Designing an antibody Fv against a DUF3343 domain-containing protein from Eubacteriales

Target (residues unprefixed): MEYLATFHTHMGAINYNRYLKKIGVRAEILPVPRKYSSNCGIAVKFCTEQDIQTIINEDMEKVFLLIDGEERLIYQNEQ

Starting Fv (heavy chain H:, light chain L:, each numbered sequentially): VH: QVQLQQSDAELVKPGASVKISCKASGYTFTSAHMHWAKQKPEQGLEWIGYIYPRNGDTKYNEKFKGKATLTADKSSSTAYMQLNSLTSEDSAVYFCKRDDVDHWGQGTTLTVSS VL: DIQMTQSPASLSVSVGETVTITCRASENIKNNVAWYQQKQGKSPQLLVYAADELEDGVPSRFSGSGSGTQYSLKINSLQSEDFGSYYCQHLYNQISTFGGGTRLEIK

The two are predicted to dock like this:
């Protein structure tokens, strides 16, 4: 499963990328694609088979599931 | 800086209950699961379970169901573990740890003695 | 349920020797392994995560390796401060399993 997460802050994205690395999830930081609204200009793209609901945190703004070139919103934080 | 500060050592009698606390600071308390582990001197680490402070969800190692109860107080950023019906087998050091593998509390020693 | 079988349970070695500690998982755990050092009276300290990634500040004489079901922690040129206990851990979907531990004693 491939995901794209946007964050409320730059530090939130950096901290989440570090967290994913430490639990063995390959991830990369990239510019937020222009079609997304975001409070900061960076996002984290990652691939995992772990239950996504167990690794979502309150630093995240939105999480998209990436399937066959499409994006499906699966989480949105109202912060 | 992430810190997990556990409550002081406890000396209790068999049959009693105890509640061990773990106060979190340096991060958003509701953003990570809080895990608990038990360690006896000649026996390694045993995972007890977790609580997810965001929503209160818990998961227990089957060995600890009925023995341990995990709770969290969002307003004080504090996780709790209650241990019931204490016996000498419950004498151990208990740790809280965050789910990112590198943040542990300092440990709480529980001694159950008649 | 994943089971982690750690060996050896204890080991007596001299300073300067090379030590290898192993963990075998009951199924493929895809490098989701952390290694900890624990000094007596202290909390565990992370050495290695993701099977082979060295934590910042950990001496380079420590290394992790492995894949699939077999994982190892290696200590080259053992120092006197390296005695203590060592644990592997598998963490996945917030489910944790520890190995039984290895007590490392310096002769």
């Amino acid at each position: 499963m491939e995901y794209l997460a946007t964050f409320h802050t730059h530090m939130g994205a950096i901290n989440y990328n570090r967290y994913l690395k430490k639990i063995g999830v390959r991830a990369e930081i990239l510019p937020v694609p222009r079609k997304y609204s975001s409070n900061c200009g960076i996002a984290v793209k990652f691939c995992t088979e772990q239950d996504i609901q167990t690794i979502i945190n309150e630093d995240m703004e939105k999480v998209f599931l990436l399937i066959d070139g499409e994006e499906r919103l699966i989480y949105q934080n109202e912060q | 800086q992430v810190q997990l500060q556990q409550s002081d050592a406890e000396l209790v009698k068999p049959g009693a209950s105890v509640k061990i606390s773990c106060k979190a600071s340096g991060y958003t308390f509701t953003s990570a699961h809080m895990h608990w582990a038990k360690q006896k001197p000649e026996q390694g680490l045993e995972w007890i379970g977790y609580i997810y402070p965001r929503n209160g969800d818990t998961k227990y190692n089957e060995k600890f169901k009925g023995k341990a109860t995990l709770t969290a107080d969002k307003s004080s950023s504090t996780a709790y573990m209650q241990l019931n019906s204490l016996t000498s087998e419950d004498s151990a050091v208990y740790f809280c740890k965050r789910d990112d593998v590198d943040h542990w509390g300092q440990g709480t020693t529980l001694t159950v003695s008649s | 349920d994943i089971q982690m079988t750690q060996s050896p349970a204890s080991l007596s070695v001299s300073v300067g020797e090379t030590v290898t500690i192993t963990c075998r998982a009951s199924e493929n755990i895809k490098n989701n392994v952390a290694w900890y050092q624990q000094k007596q009276g202290k909390s565990p300290q992370l050495l290695v995560y993701a099977a082979d990634e060295l934590e910042d500040g950990v001496p380079s004489r420590f290394s992790g390796s492995g894949s699939g079901t077999q994982y190892s922690l290696k200590i080259n040129s053992l120092q006197s401060e390296d005695f203590g206990s060592y644990y592997c851990q598998h963490l996945y979907n917030q489910i944790s399993t520890f190995g039984g531990g290895t007590r490392l004693e310096i002769k």

All structures and effects described here are computed predictions, not measurements.

1. Do H:Asn55→Thr, L:Ile29→Val and L:Asn93→Lys weaken or strengthen predicted binding? Result: They weaken it, so the starting design remains the parent. L:Asn93, in CDR-L3, lay against Gln50 and hydrogen-bonded to it and to the Asp51 backbone, while the other two positions had no steady contact. Losing those bonds may matter, but the variant has no reliable pose to check.

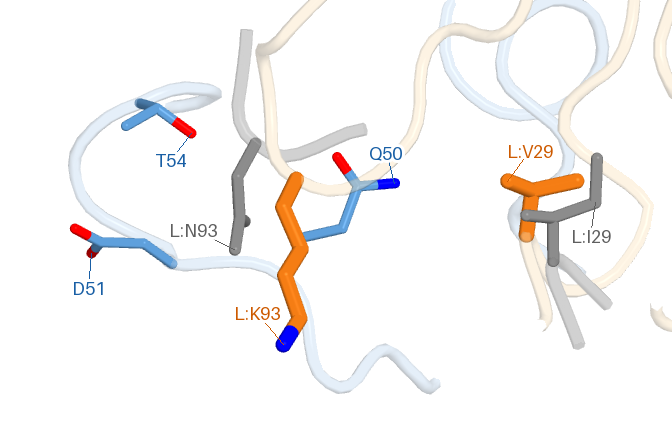
L:Asn93→Lys and L:Ile29→Val overlaid on the parent's pose near Gln50, Asp51 and Thr54, with old side chains gray, new ones orange and target residues blue. Dashes in these pictures mark polar contacts in a single prediction; a bond that most other predictions lack is treated as absent in the text.

2. Are H:Arg54→Tyr, H:Asp100→Tyr and L:Asn93→Arg harmful or helpful? Result: Very harmful, the prediction suggests. In the parent, H:Arg54 grazes the target around Ile56, H:Asp100 rests on Tyr19 and L:Asn93 bonds to Gln50 and Asp51. Bulkier replacements may not fit, though no dependable pose emerges to show it.

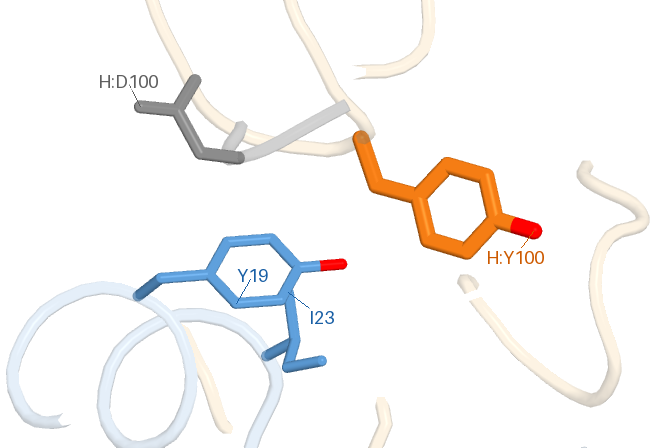
H:Asp100→Tyr overlaid on the parent's pose, with Tyr19 and Ile23.

3. If the L:Lys30→Asp, L:Leu91→Tyr variant were made, would it lose grip on the target? Result: No, its predicted grip would tighten, and it becomes the parent. L:Lys30 in CDR-L1 had no steady partner, whereas aspartate forms a salt bridge with Arg26. L:Leu91 only brushed Ile23, whereas tyrosine covers Lys22, Ile23 and Gly24 at a helix end and hydrogen-bonds to the Lys21 backbone. Either gain could be responsible. The pose also shifts, bringing L:Asn32 onto Gly24 and costing L:Asn93 its bond to Gln50.

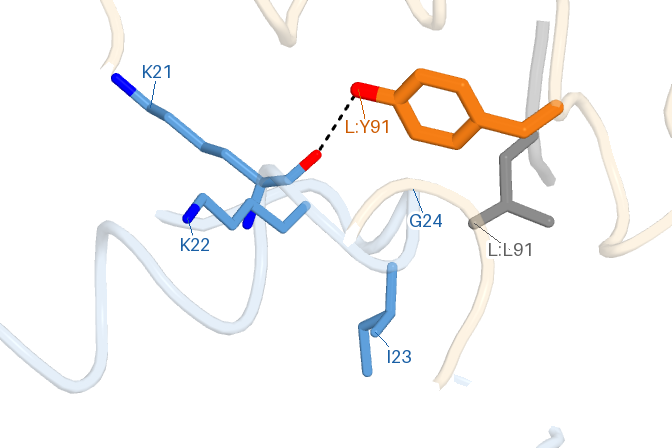
L:Leu91→Tyr with Lys21, Lys22, Ile23 and Gly24, the old binder overlaid on the new pose.

4. Do H:Arg54→Tyr, H:Asp99→Glu and L:Tyr91→Glu weaken or strengthen modelled binding? Result: They weaken it sharply, leaving no trustworthy pose. H:Arg54 only skimmed Gln53, but H:Asp99 and L:Tyr91 both packed on Ile23. Trading the broad tyrosine ring for a charge beside this hydrophobic residue is a plausible cause.

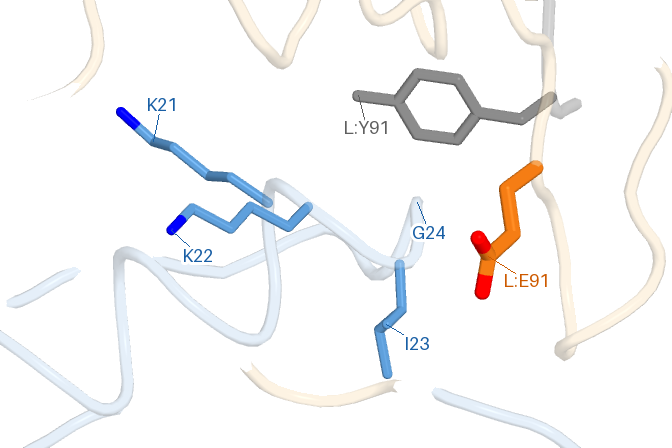
L:Tyr91→Glu with Lys21, Lys22, Ile23 and Gly24.

5. Are H:Ser31→Asn and L:Asn93→Lys harmful or helpful? Result: Neither, by prediction, and the parent stays. In CDR-H1, serine grazed Tyr19 and Thr54, and asparagine just as lightly meets Tyr19, Asn57 and Glu58. L:Asn93 has no steady contact since the pose shifted, which probably explains why lysine is tolerated here.

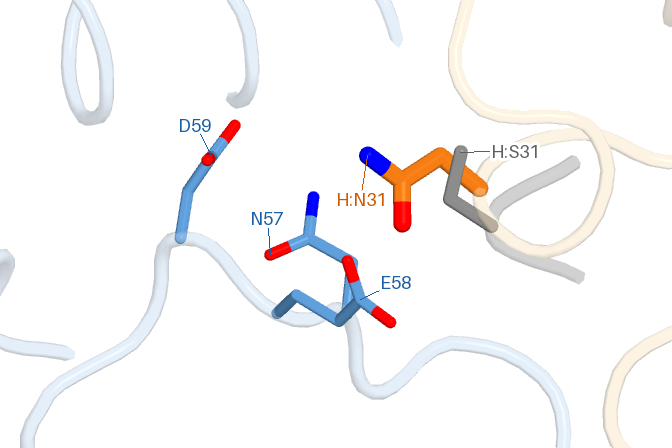
H:Ser31→Asn with Asn57, Glu58 and Asp59, the old binder overlaid on the new pose.

6. Would a variant with H:Ser31→Asn, H:Ala32→Gly and H:Asp100→Pro lose grip? Result: No, its grip is expected to tighten, and all three carry forward. In CDR-H3, H:Asp100 hardly reached Lys22 and Ile23, while proline packs on Ile23, a nonpolar match that may also stiffen the loop. H:Gly32 lightly touches Tyr19 and Thr54, where alanine had no steady contact. H:Asn31 still only grazes the target and showed no benefit in round 5, so the other two mutations are likelier contributors.

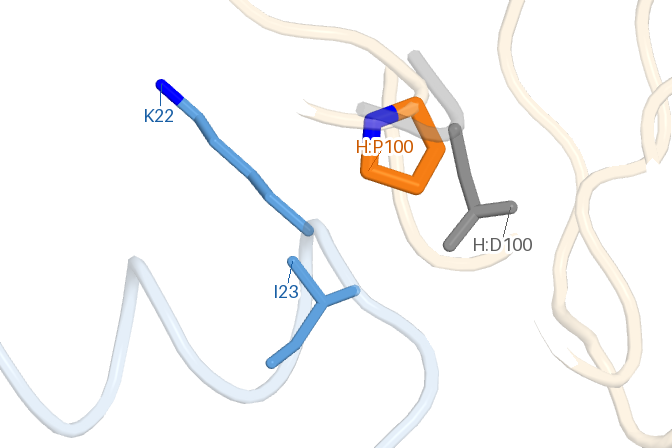
H:Asp100→Pro with Lys22 and Ile23.

7. Do H:Asn31→His, H:Val101→Trp and L:Asp56→Glu weaken or strengthen predicted binding? Result: They weaken it. H:Val101 packed on Lys22, but the much larger tryptophan finds no steady contact. L:Asp56 had a salt bridge with Arg18, which glutamate scarcely reaches despite having the same charge. Histidine stays as peripheral as asparagine was, so the two lost contacts are the likelier explanation.

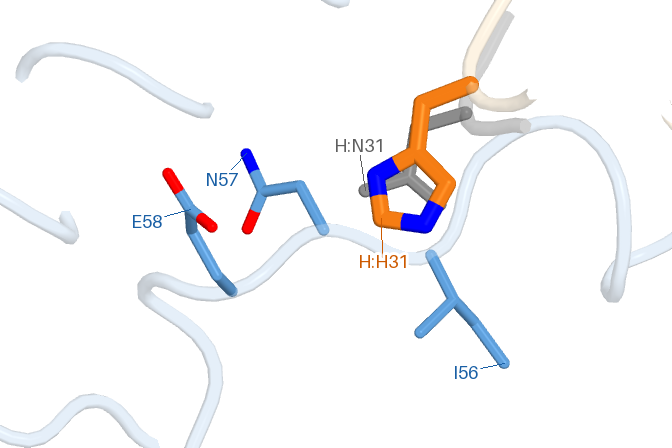
H:Asn31→His with Ile56, Asn57 and Glu58.

8. Are H:Tyr52→Ser, H:Asn55→Val and L:Gln94→Leu harmful or helpful? Result: Helpful, according to the prediction, and this is the new parent. In CDR-H2, serine keeps the contact tyrosine made with Thr54, and valine packs on Gln53 and Thr54 where asparagine had no steady partner. L:Leu94 exchanges a hydrogen bond to Gln50 for packing on Gln50 and Ile23. H:Asn31 now bonds to Glu58, and H:Arg54 to the Ile56 backbone. Added nonpolar contact and a closer fit may both contribute.

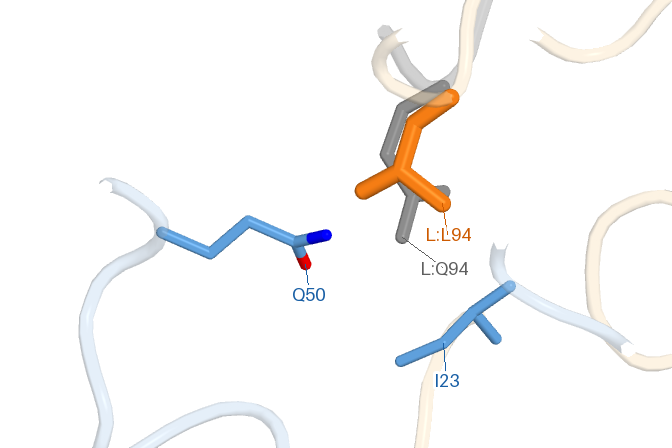
L:Gln94→Leu with Ile23 and Gln50.

9. If H:Thr58→Val and L:Glu53→Asp were made, would the binder lose grip? Result: No, its predicted grip stays about the same, and the parent is kept. Neither residue at H:58 makes steady contact. In CDR-L2, the shorter aspartate gives up packing on Lys21 but keeps the salt bridge, suggesting that charge matters more than length here.

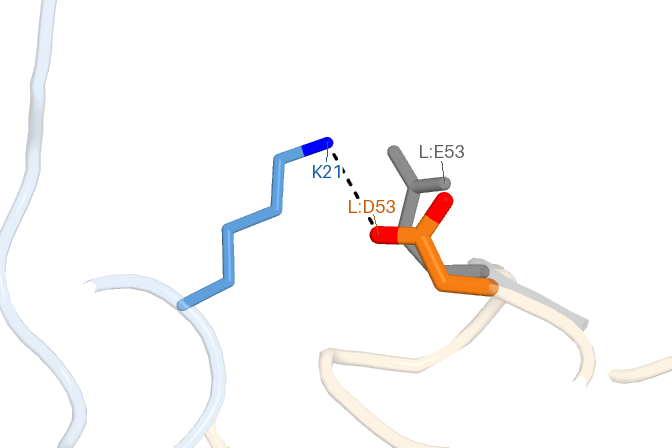
L:Glu53→Asp with Lys21.

10. Do H:Gly32→Pro, H:Val55→Asn and H:Asp99→Asn weaken or strengthen computed binding? Result: They weaken it. Restoring asparagine at H:55 replaces packing on Gln53 and Thr54 with a faint touch on Asp51. H:Ser52 also leaves Thr54, and H:Asn31 loses its bond to Glu58. H:Asn99 still packs on Ile23, and proline, like glycine, only skims the target. The loss fits a useful role for valine without isolating it.

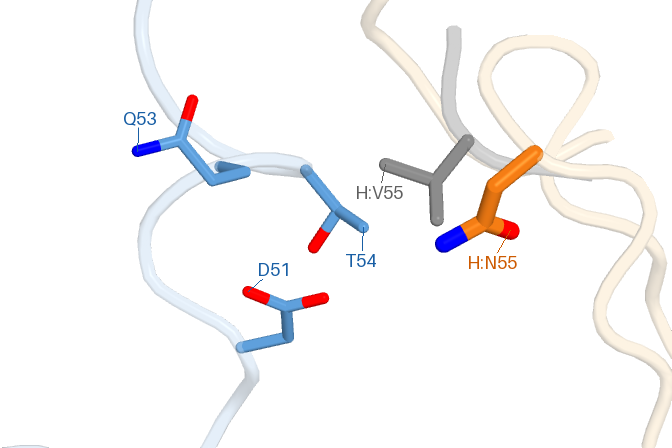
H:Val55→Asn with Asp51, Gln53 and Thr54.

11. Are H:Thr28→Asp, H:Gly32→Leu and H:His33→Asn harmful or helpful? Result: Predicted to be very harmful. H:Thr28 hydrogen-bonded to Glu58, whereas aspartate puts a like charge beside it, and H:Asn31 loses its bond there too. Leucine gains packing on Tyr19, but H:Val55 comes off Thr54, perhaps because the added bulk displaces the heavy chain. Position H:33 makes only light contact either way.

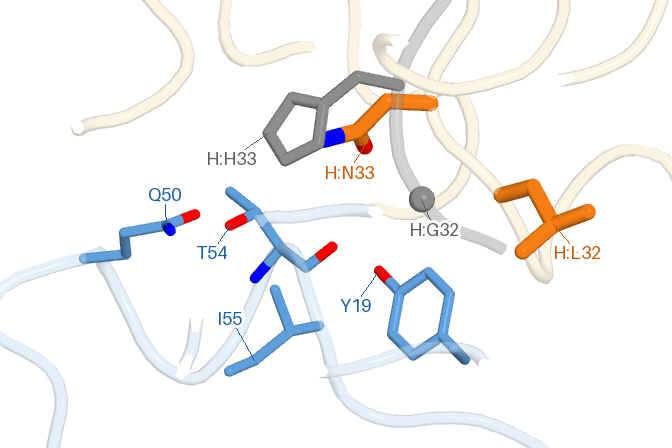
H:Gly32→Leu and H:His33→Asn with Tyr19, Gln50, Thr54 and Ile55.

12. Would a variant with H:Gly32→Arg, L:Asn32→Ser and L:Tyr49→Arg lose grip? Result: Yes, its predicted grip would loosen greatly, and no reliable pose is found. The framework residue L:Tyr49 lay across Arg18, Lys21 and Lys22, a positive helix face likely to repel arginine. Serine may also forfeit the packing of L:Asn32 on Gly24, and arginine may crowd the site of H:Gly32.

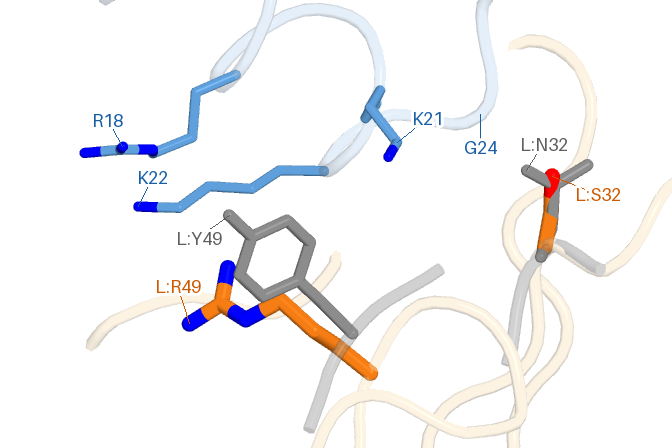
L:Tyr49→Arg and L:Asn32→Ser with Arg18, Lys21, Lys22 and Gly24.

13. Do L:Glu53→Asp and L:Asn93→Lys weaken or strengthen predicted binding? Result: Neither; it holds steady and the parent stays. Aspartate again preserves the salt bridge to Lys21, and neither residue at L:93 has a steady partner, in line with rounds 9 and 5.

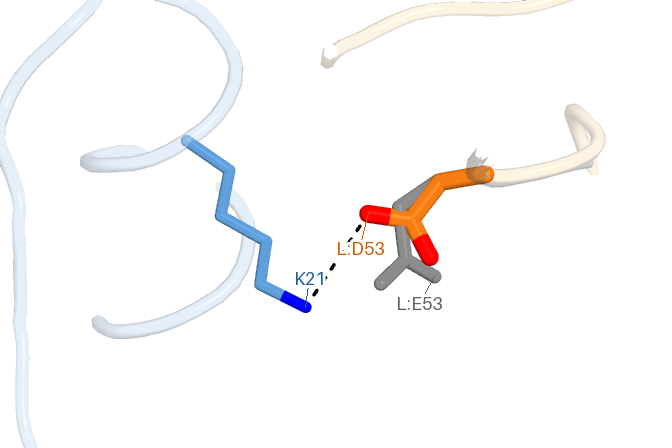
L:Glu53→Asp with Lys21.

14. Are H:Thr28→Met, L:Asn32→Asp and L:Tyr91→Asn harmful or helpful? Result: Strongly harmful, as modelled. Methionine touches Glu58 without threonine's hydrogen bond. L:Asn91 bonds to the Lys22 backbone and packs on Ile23, but covers less than tyrosine did, and CDR-H3 loses packing on both those residues. L:Asp32 stays on Gly24 and adds a salt bridge to Arg26, which does not rescue the variant. As in round 4, losing the ring is a likely contributor.

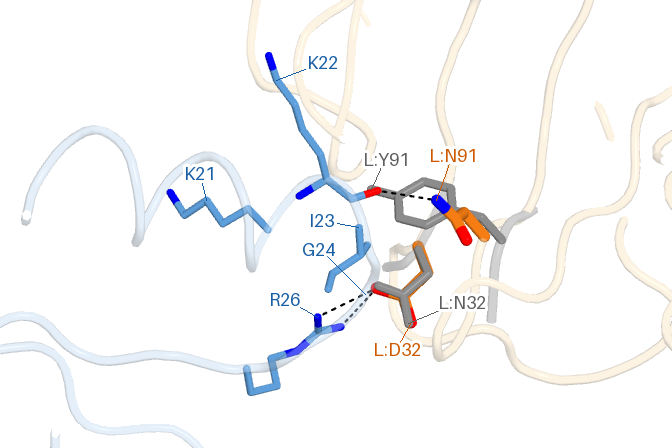
L:Tyr91→Asn and L:Asn32→Asp with Lys21, Lys22, Ile23, Gly24 and Arg26.

15. If H:His33→Gln, H:Val55→Ile and L:Asp30→Lys were made, would the binder lose grip? Result: Yes, its grip is predicted to loosen. Lysine at L:30 gives up the salt bridge and would be expected to repel Arg26. Isoleucine keeps valine's packing on Thr54 but not on Gln53, while glutamine, like histidine, only grazes the target. H:Asn31 and H:Arg54 lose their bonds to Glu58 and Ile56, so the cost may be spread over both chains.

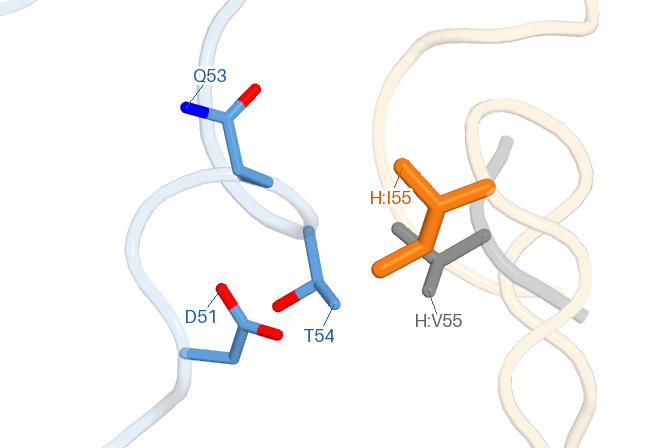
H:Val55→Ile with Asp51, Gln53 and Thr54.

16. Do H:Thr28→Lys, H:Ser52→Lys and L:Asn32→Asp weaken or strengthen predicted binding? Result: They weaken it greatly. H:Lys28 trades the hydrogen bond to Glu58 for packing there and a salt bridge to Asp59. H:Lys52 adds a hydrogen bond to Thr54, and L:Asp32 leaves Gly24 and pairs with Arg26. Meanwhile H:Arg54 loses its bond to Ile56, and H:Val55 its packing on Gln53. With gains alongside the losses, the contacts do not readily explain so large a drop.

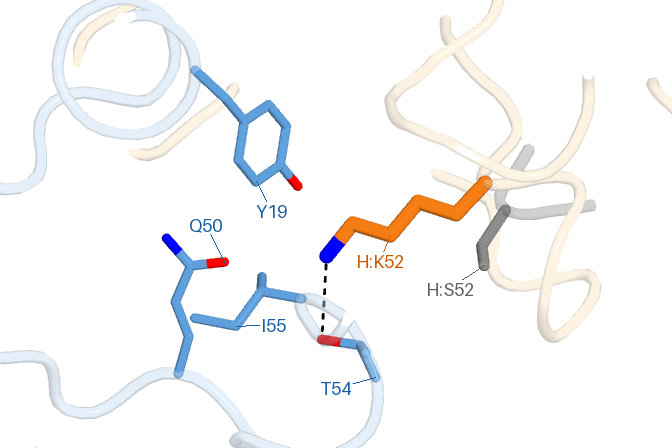
H:Ser52→Lys with Tyr19, Gln50, Thr54 and Ile55, the old binder overlaid on the new pose.

The best design is the parent from round 8, which carries the mutations of rounds 3, 6 and 8. It is predicted to bind far better than the start, with a moderately confident interface.

Final sequence: VH: QVQLQQSDAELVKPGASVKISCKASGYTFTNGHMHWAKQKPEQGLEWIGYISPRVGDTKYNEKFKGKATLTADKSSSTAYMQLNSLTSEDSAVYFCKRDPVDHWGQGTTLTVSS VL: DIQMTQSPASLSVSVGETVTITCRASENIDNNVAWYQQKQGKSPQLLVYAADELEDGVPSRFSGSGSGTQYSLKINSLQSEDFGSYYCQHYYNLISTFGGGTRLEIK

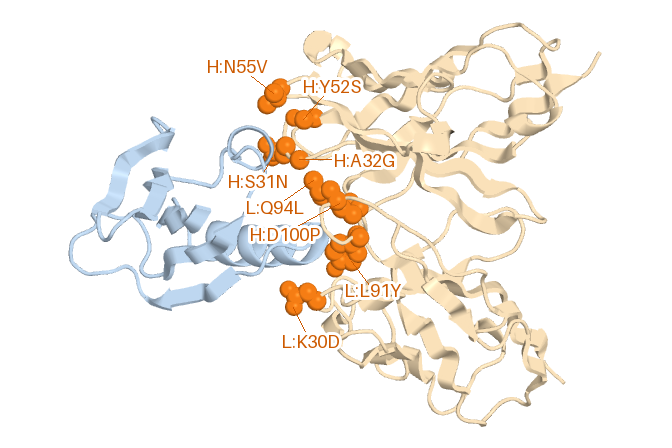
The final complex, with the target pale blue, the binder pale orange and side chains that differ from the start as orange spheres.

The predictions favor a binder that covers the helix from Arg18 to Ile23 with tyrosines at L:49 and L:91, and sets nonpolar H:Pro100, H:Val101 and L:Leu94 against Lys22 and Ile23. Acidic residues suit the surrounding positive charges: L:Asp30 for Arg26, either acid at L:53 for Lys21, and L:Glu55 and H:Asp102 for Lys22. Near Gln53 and Thr54, they favor compact H:Ser52 and H:Val55, with glycine at H:32. The loop that follows takes hydrogen bonds, from H:Arg54 to the Ile56 backbone and from neutral H:Thr28 and H:Asn31 to Glu58.

Since these mutations were tried in groups, the warnings are inferences. The predictions disfavor replacing either tyrosine with a charged or small polar residue, adding bulk at H:32 or H:101, placing like charges beside Glu58, Arg26 or the positive helix face, and giving up close packing for an extra salt bridge.